A tyrosine on the first helix of the target, a DNA-binding helix-turn-helix protein, marks this site, with a proline and a leucine one turn along. The binder is a nanobody, numbered sequentially along its chain.

Target: MNNRIEEYGKPLGLSQHRLGKKIGISRVSINKIETGKTVPSLKIANDIANVLSVYIYQIFDLDGTGSYECQNCQCSR

Starting nanobody: QVQLQESGGGLVQPGGSLRLSCAASGRTDGILNMSWFRQAPGKEREFVAVAAVRNGNKFYADSVQGRFTVSRDDAKNTVYLQMNSLKPEDTAVYYCAISKLGYRNRLEIYWGQGTQVTVSS

In silico complex, binder last:
Amino acid sequence: MNNRIEEYGKPLGLSQHRLGKKIGISRVSINKIETGKTVPSLKIANDIANVLSVYIYQIFDLDGTGSYECQNCQCSR
Amino acid sequence: QVQLQESGGGLVQPGGSLRLSCAASGRTDGILNMSWFRQAPGKEREFVAVAAVRNGNKFYADSVQGRFTVSRDDAKNTVYLQMNSLKPEDTAVYYCAISKLGYRNRLEIYWGQGTQVTVSS
């Protein structure tokens, strides 16, 4: 699953290690998610989004289109 | 698009305090976080502190944890850095930065010009 974890984490000073500590998983697990080698559980994906202070669709390519846009009008602000 | 104005830098003795301010103006819709970085002579720019807008998360570099406090005034689009117990190794140019949503939710990063902080006897 394509994602923008590094893009959103870098301005927050969050290395893979620091992000992993915040959500309770290893740096190796973060690296596998970030490089698309694993798809995170819904819980882990939500925890990542909350630490990065953005919505999950902004980080993860949930629909496979590469848009990172909400498919639901309610997400628009 | 976005203009950043830092202020509050100066010369201070070890153990002293300074408060940095950074006001954002222009196209300020969609700001995600407001942060501080610093660059000492001969070193790479490093992260110092950040305040996230949506949920109020704050993160600090290990070297400043417990001594520096970041805060925001939403009404003024302004981020502050309260620096206490300053040490000579805190000497650097301090840069304000913001991350803002751009086209297709890509992050755009905007930087201020920097303000000098010097900690010396």
């Amino acid at each position: 699953m394509n994602n923008r974890i590094e893009e959103y984490g870098k301005p927050l000073g969050l290395s893979q290690h620091r992000l992993g500590k915040k959500i309770g998983i290893s740096r190796v697990s973060i690296n596998k998610i970030e490089t698309g080698k694993t798809v995170p559980s819904l819980k882990i994906a939500n925890d990542i989004a909350n630490v990065l202070s953005v919505y999950i669709y902004q980080i993860f390519d949930l629909d496979g289109t590469g848009s990172y846009e909400c498919q639901n009008c309610q997400c628009s602000r | 698009q976005v203009q950043l104005q830092e202020s509050g830098g100066g010369l201070v003795q070890p153990g002293g305090s300074l408060r940095l301010s950074c006001a954002a103006s222009g196209r300020t819709d969609g700001i995600l976080n407001m942060s501080w970085f610093r660059q000492a002579p001969g070193k790479e720019r490093e992260f110092v502190a950040v305040a996230a807008v949506r949920n109020g998360n704050k993160f600090y570099a290990d070297s400043v944890q417990g001594r520096f406090t970041v805060s925001r005034d939403d009404a003024k689009n302004t981020v502050y850095l309260q620096m206490n117990s300053l040490k000579p190794e805190d000497t650097a140019v301090y840069y304000c930065a913001i991350s803002k949503l751009g086209y297709r939710n890509r992050l755009e990063i905007y930087w201020g010009q920097g303000t000098q902080v010097t900690v010396s006897s």

That tyrosine is the target's Y8, and its neighbours are P11 and L12. The nanobody's CDR1 starts out against Y8 and L12, CDR2 along the target's N50 to Y55, and CDR3 across its R4 and E7. Every structure and binding effect described here is predicted by computation rather than measured.

The first variant, K58I+L101T, is more likely to bind, by the model, and becomes the working design. Binder position 58 has no steady contact either way. In CDR3, L101 packs against the target's Y8, whereas the smaller threonine only grazes Y8 and Q58. The framework's F37 picks up target P11, but the contacts do not clearly explain the gain.

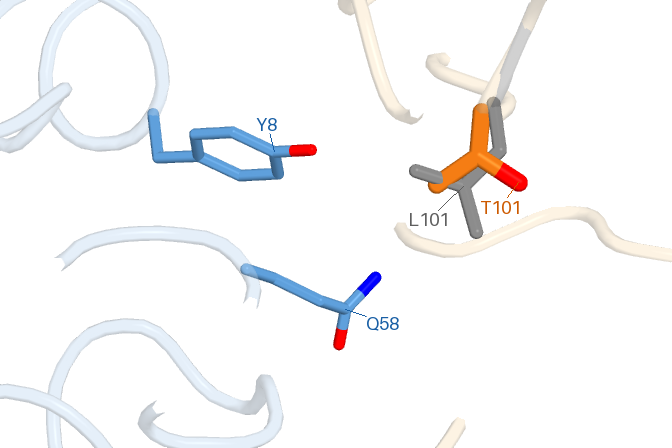
L101T near target Y8 and Q58, with the old side chain gray, the new one orange and target residues blue. The close-ups each come from a single predicted structure, whose polar contacts are dashed; the discussion ignores those that don't recur across predictions.

N55P+T101V is expected to reduce affinity sharply. Valine at 101 makes the same glancing contacts as threonine, so suspicion falls on CDR2. N55 hydrogen-bonds to the target's S53 and N50 backbone, which proline, lacking a donor, cannot do. The neighbouring R54 loses its backbone bonds too.

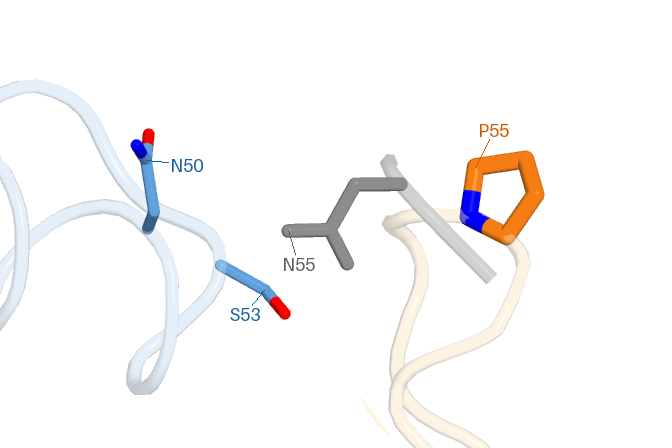
N55P with target N50 and S53.

With N33K+R54S, the model finds binding far less likely and offers no reliable pose. Lysine puts a charge where N33 meets the target's hydrophobic L12, and serine is probably too short to replace R54's bonds to the backbone of target S53 and V54. Either could be responsible.

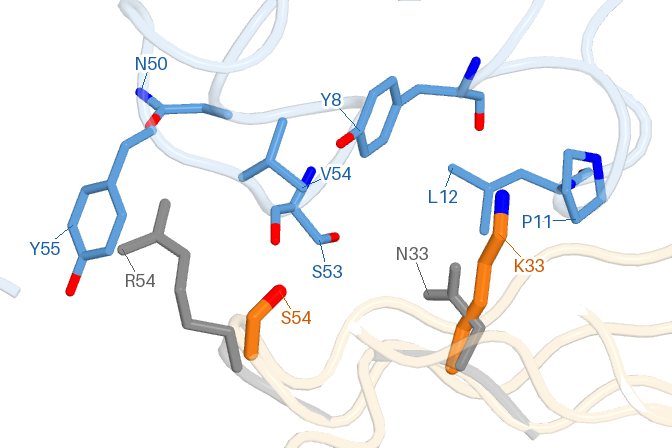
R54S and N33K laid onto the earlier pose, with target L12, S53, V54 and Y55.

R54W+F59Y leaves expected affinity about the same. Tryptophan trades arginine's hydrogen bonds for packing along target S53 to Y55. Tyrosine keeps the phenylalanine's contacts with target L12 and K22 and adds a bond to the V51 backbone, while the binder's N57 loses its own. Gains and losses may cancel, and neither edit is kept.

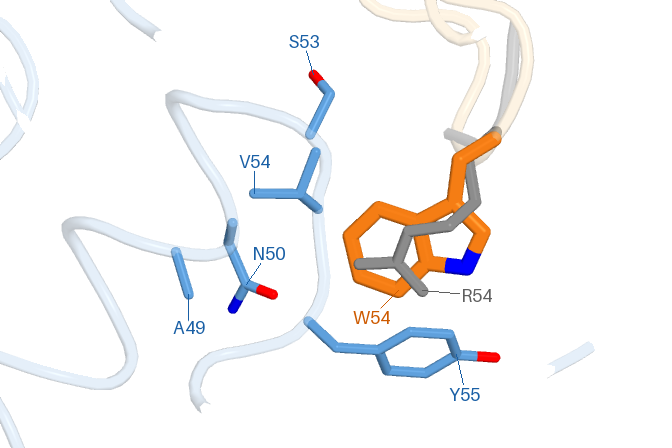
R54W beside target S53, V54 and Y55.

R54Y+N105Y is less likely to bind, by the model. Y54 only brushes target S53, replacing neither arginine's bonds nor its packing. In CDR3, Y105 retains the main-chain bonds to target R4 and Y8 and lies against Q58, Y68 and E69, but loses asparagine's bond to the Y68 backbone.

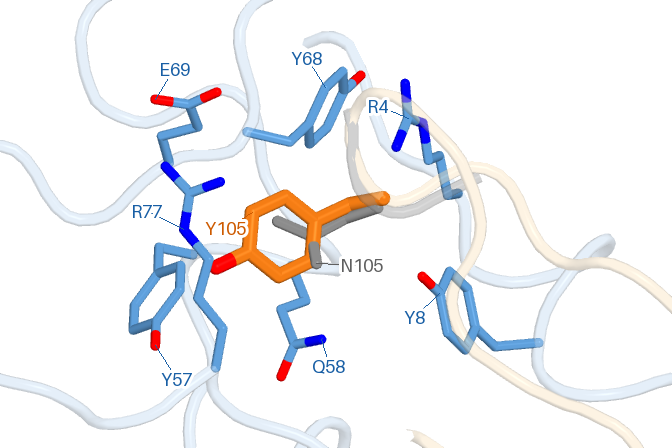
N105Y among target R4, Y8, Q58, Y68 and E69.

For R54G+R106L, a large drop in affinity is expected, and no dependable pose emerges. Glycine removes the side chain that grips target S53 to Y55, and leucine cannot form R106's salt bridge with target E7. Their separate costs are unknown.

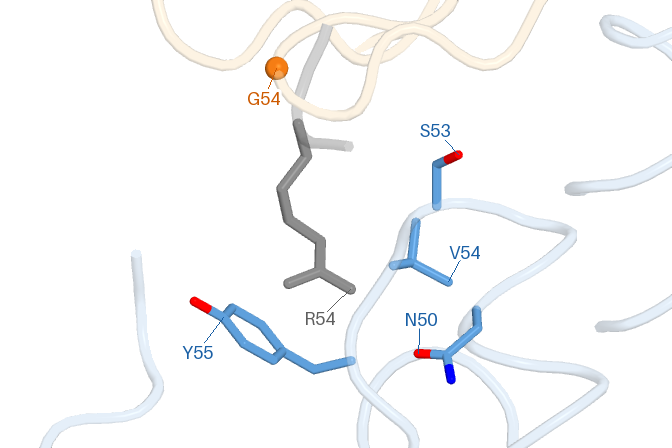
R54G with target S53, V54 and Y55.

R54M+N57Q is expected to reduce affinity. Glutamine preserves N57's bonds to target N50, V51 and S53. Methionine lies along target S53 to Y55 without bonding to the backbone, which seems the likelier cost.

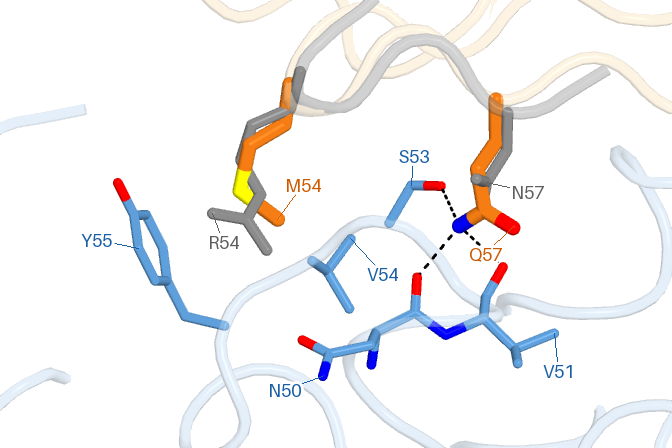
R54M and N57Q along target N50, V51 and S53 to Y55.

The model rates N57R+I109V much less likely to bind. Arginine keeps only the bond to the target's N50 backbone, losing those to V51 and S53, which suggests a compact amide fits better. In CDR3, the shorter valine all but loses isoleucine's contact with target P11.

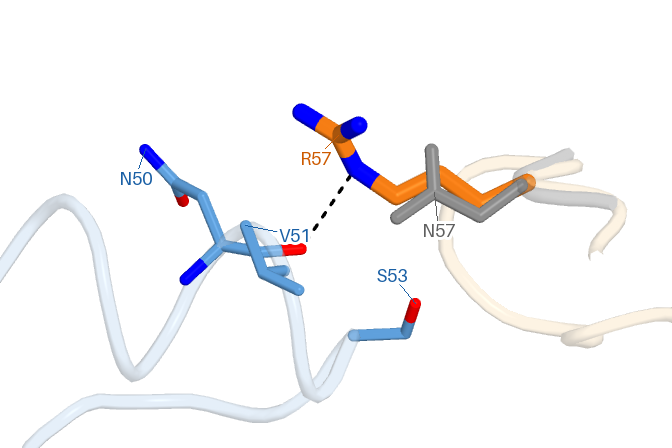
N57R near target N50, V51 and S53.

L32W+A52Y also brings a steep fall in expected affinity, with no trustworthy pose. L32 sits against target Y8 and V54, and A52 just reaches target S53. Two large rings may crowd this space.

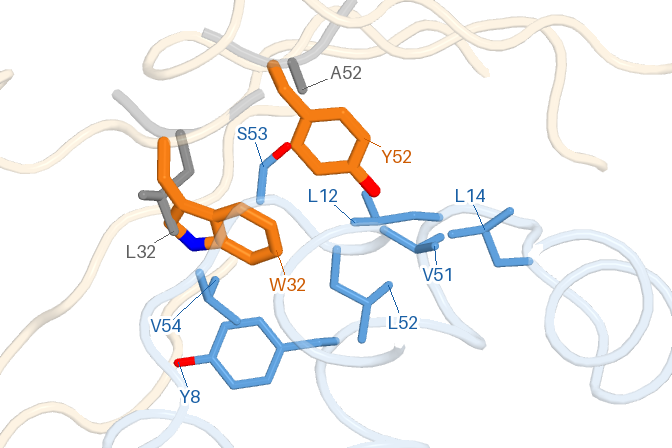
L32W and A52Y with target Y8, L12, L52, S53 and V54.

L32D+R104V is far less likely to bind, by the model, and again the pose is uncertain. Aspartate brings a charge to leucine's hydrophobic contact with target Y8 and V54, a plausible penalty. R104 bonds to target R4 through its main chain, so valine's effect is harder to read.

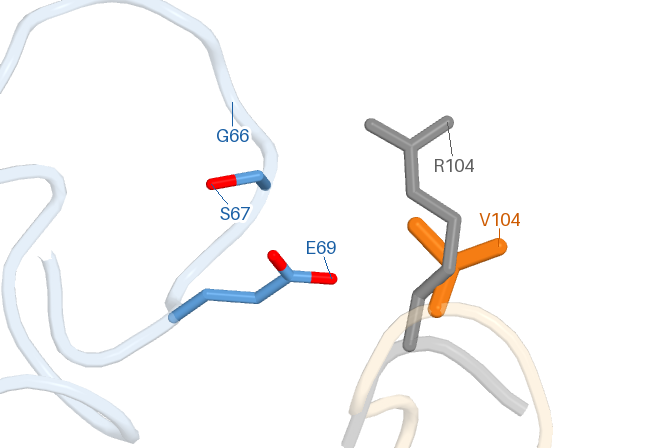
R104V near target G66, S67 and E69.

L32Y+I109T is expected to enhance affinity, and both edits enter the working design. Tyrosine keeps leucine's partners, extends the packing to target L12 and L52, and hydrogen-bonds to the backbone of Y8 and L52. A ring with a polar tip suits a greasy pocket with exposed backbone. Threonine gives up I109's contact with target P11, so Y32 is the probable source of the gain.

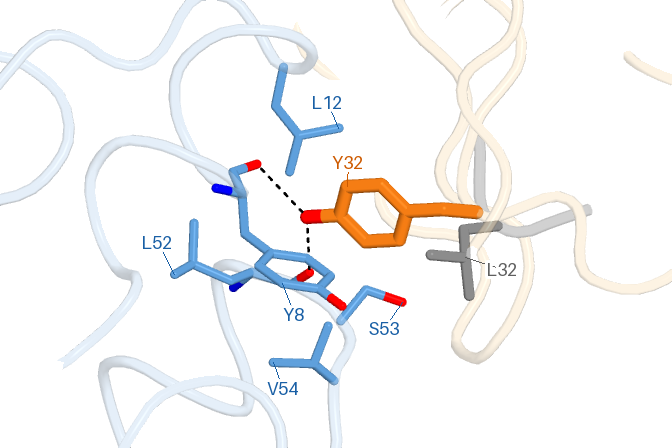
L32Y among target Y8, L12, L52 and V54.

Y32H+N105E makes binding much less likely in the model. Histidine holds the bond to target L52 but loses both the packing there and the bond to Y8. Glutamate, whose side chain cannot donate as asparagine's does, drops the bond to target Y68, and the main-chain bond to Y8 goes too.

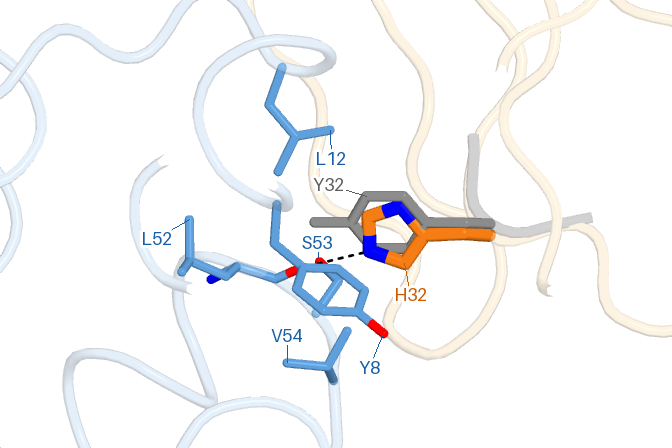
Y32H with target Y8, L12, L52 and V54.

A gain in affinity is expected from G30N+N33A, which is carried forward. Position 30 makes no steady contact before or after, and alanine touches target L12 less than asparagine does. Elsewhere, T101 now packs against target Y8, and N105 bonds to target Q58. Removing a polar group beside L12 may let the loops settle, though neither edit is tested alone.

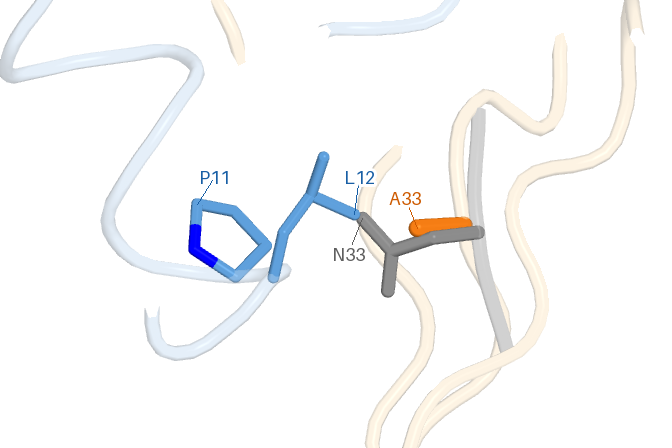
N33A next to target P11 and L12.

S35H+R106K is less likely to bind, by the model. Histidine reaches target P11 and bonds to its backbone, but the binder's S99 and L107 lose their packing on that proline. Lysine stays near the positive charge of target R4 yet loses the salt bridge to E7, so charge alone appears insufficient.

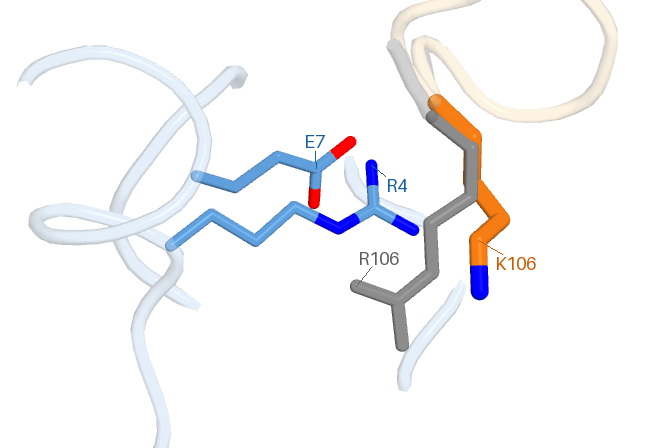
R106K with target R4 and E7.

Y32F+N105L lowers expected affinity. Phenylalanine still packs against target Y8, L12 and V54 but, lacking the hydroxyl, makes neither backbone bond. Leucine keeps the main-chain bonds at 105 and forfeits those to target Q58 and Y68. Both edits remove polar links, so the blame cannot be divided.

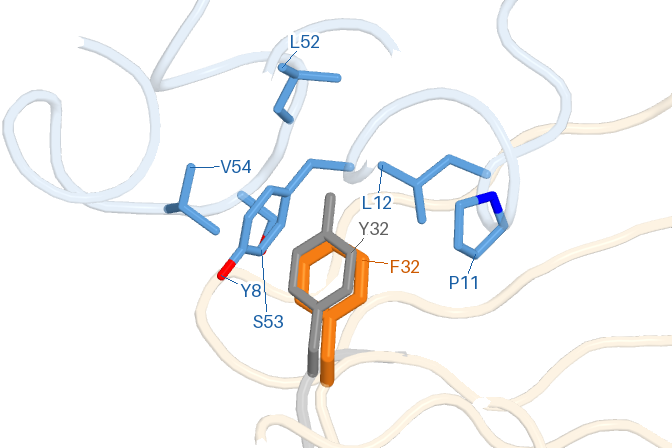
Y32F among target Y8, L12, L52 and V54.

A52Y+S99A is expected to reduce affinity greatly. Tyrosine presses against target L52 and S53, where alanine makes little contact, while position 99 shifts from target P11 to L12. The binder's Y32 loses its bond to target Y8, and N57 its bond to V51, suggesting that the added bulk displaces useful contacts.

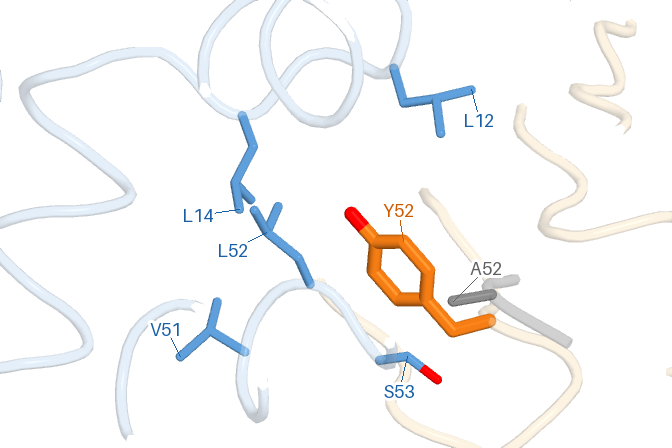
A52Y beside target L12, L52 and S53.

By the model, Y32I+R54W is far less likely to bind. Isoleucine retains only the packing on target Y8, while tryptophan lies against target S53, V54 and R77 without arginine's bonds. Since W54 is tolerated alongside F59Y, losing Y32 is probably the larger cost.

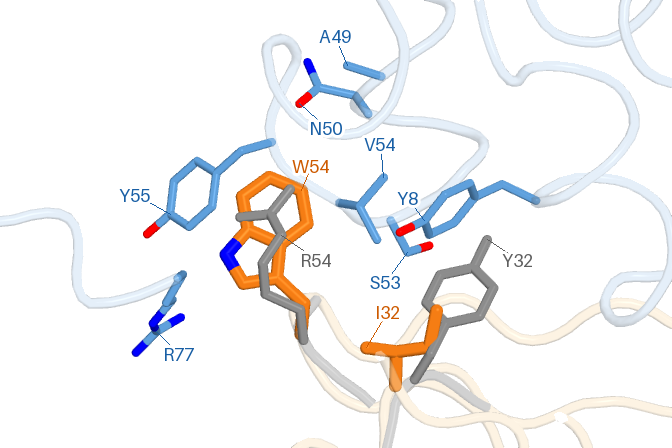
R54W and Y32I with target Y8, S53, V54 and R77.

R104T+L107Y carries a large expected loss of affinity. Threonine gives up the main-chain bond to target R4 and the packing on S67. Tyrosine still meets target E7 and P11 but loses leucine's contact with Y8, and T101 slips off Y8 as well. CDR3 appears to sit less snugly.

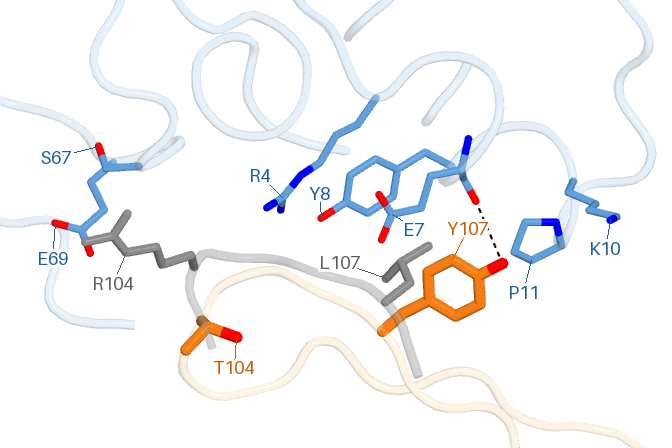
L107Y and R104T with target R4, E7, Y8, P11 and S67.

The best design overall carries G30N+L32Y+N33A+K58I+L101T+I109T. The model is confident of its interface and finds it far more likely to bind than the starting nanobody.

Final nanobody: QVQLQESGGGLVQPGGSLRLSCAASGRTDNIYAMSWFRQAPGKEREFVAVAAVRNGNIFYADSVQGRFTVSRDDAKNTVYLQMNSLKPEDTAVYYCAISKTGYRNRLETYWGQGTQVTVSS

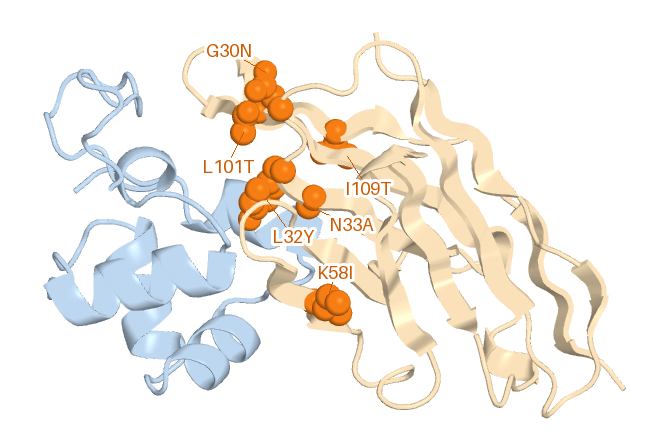
The final complex, with the target pale blue, the binder pale orange and the changed side chains as orange spheres.

Because the edits come in pairs, single-position preferences remain inferences. Against this target, the predictions favor tyrosine at binder position 32, filling the pocket of target Y8, L12, L52 and V54 while bonding to its backbone. They favor hydrophobic cover for target L12 from F47, V50 and F59, with small residues at 33 and 52. Along the target's N50 to V54 backbone they favor donors, namely R54, N55 and N57, though tryptophan at 54 is tolerated alongside Y59. In CDR3 they favor R104 against target R4 and S67, N105 bonding to Q58 and Y68, R106 paired with E7, and L107 on Y8 and P11. They count against charge at 32 or 33, bulk at 52, very small residues at 54, proline at 55, and swaps that give up backbone hydrogen bonds without replacing them.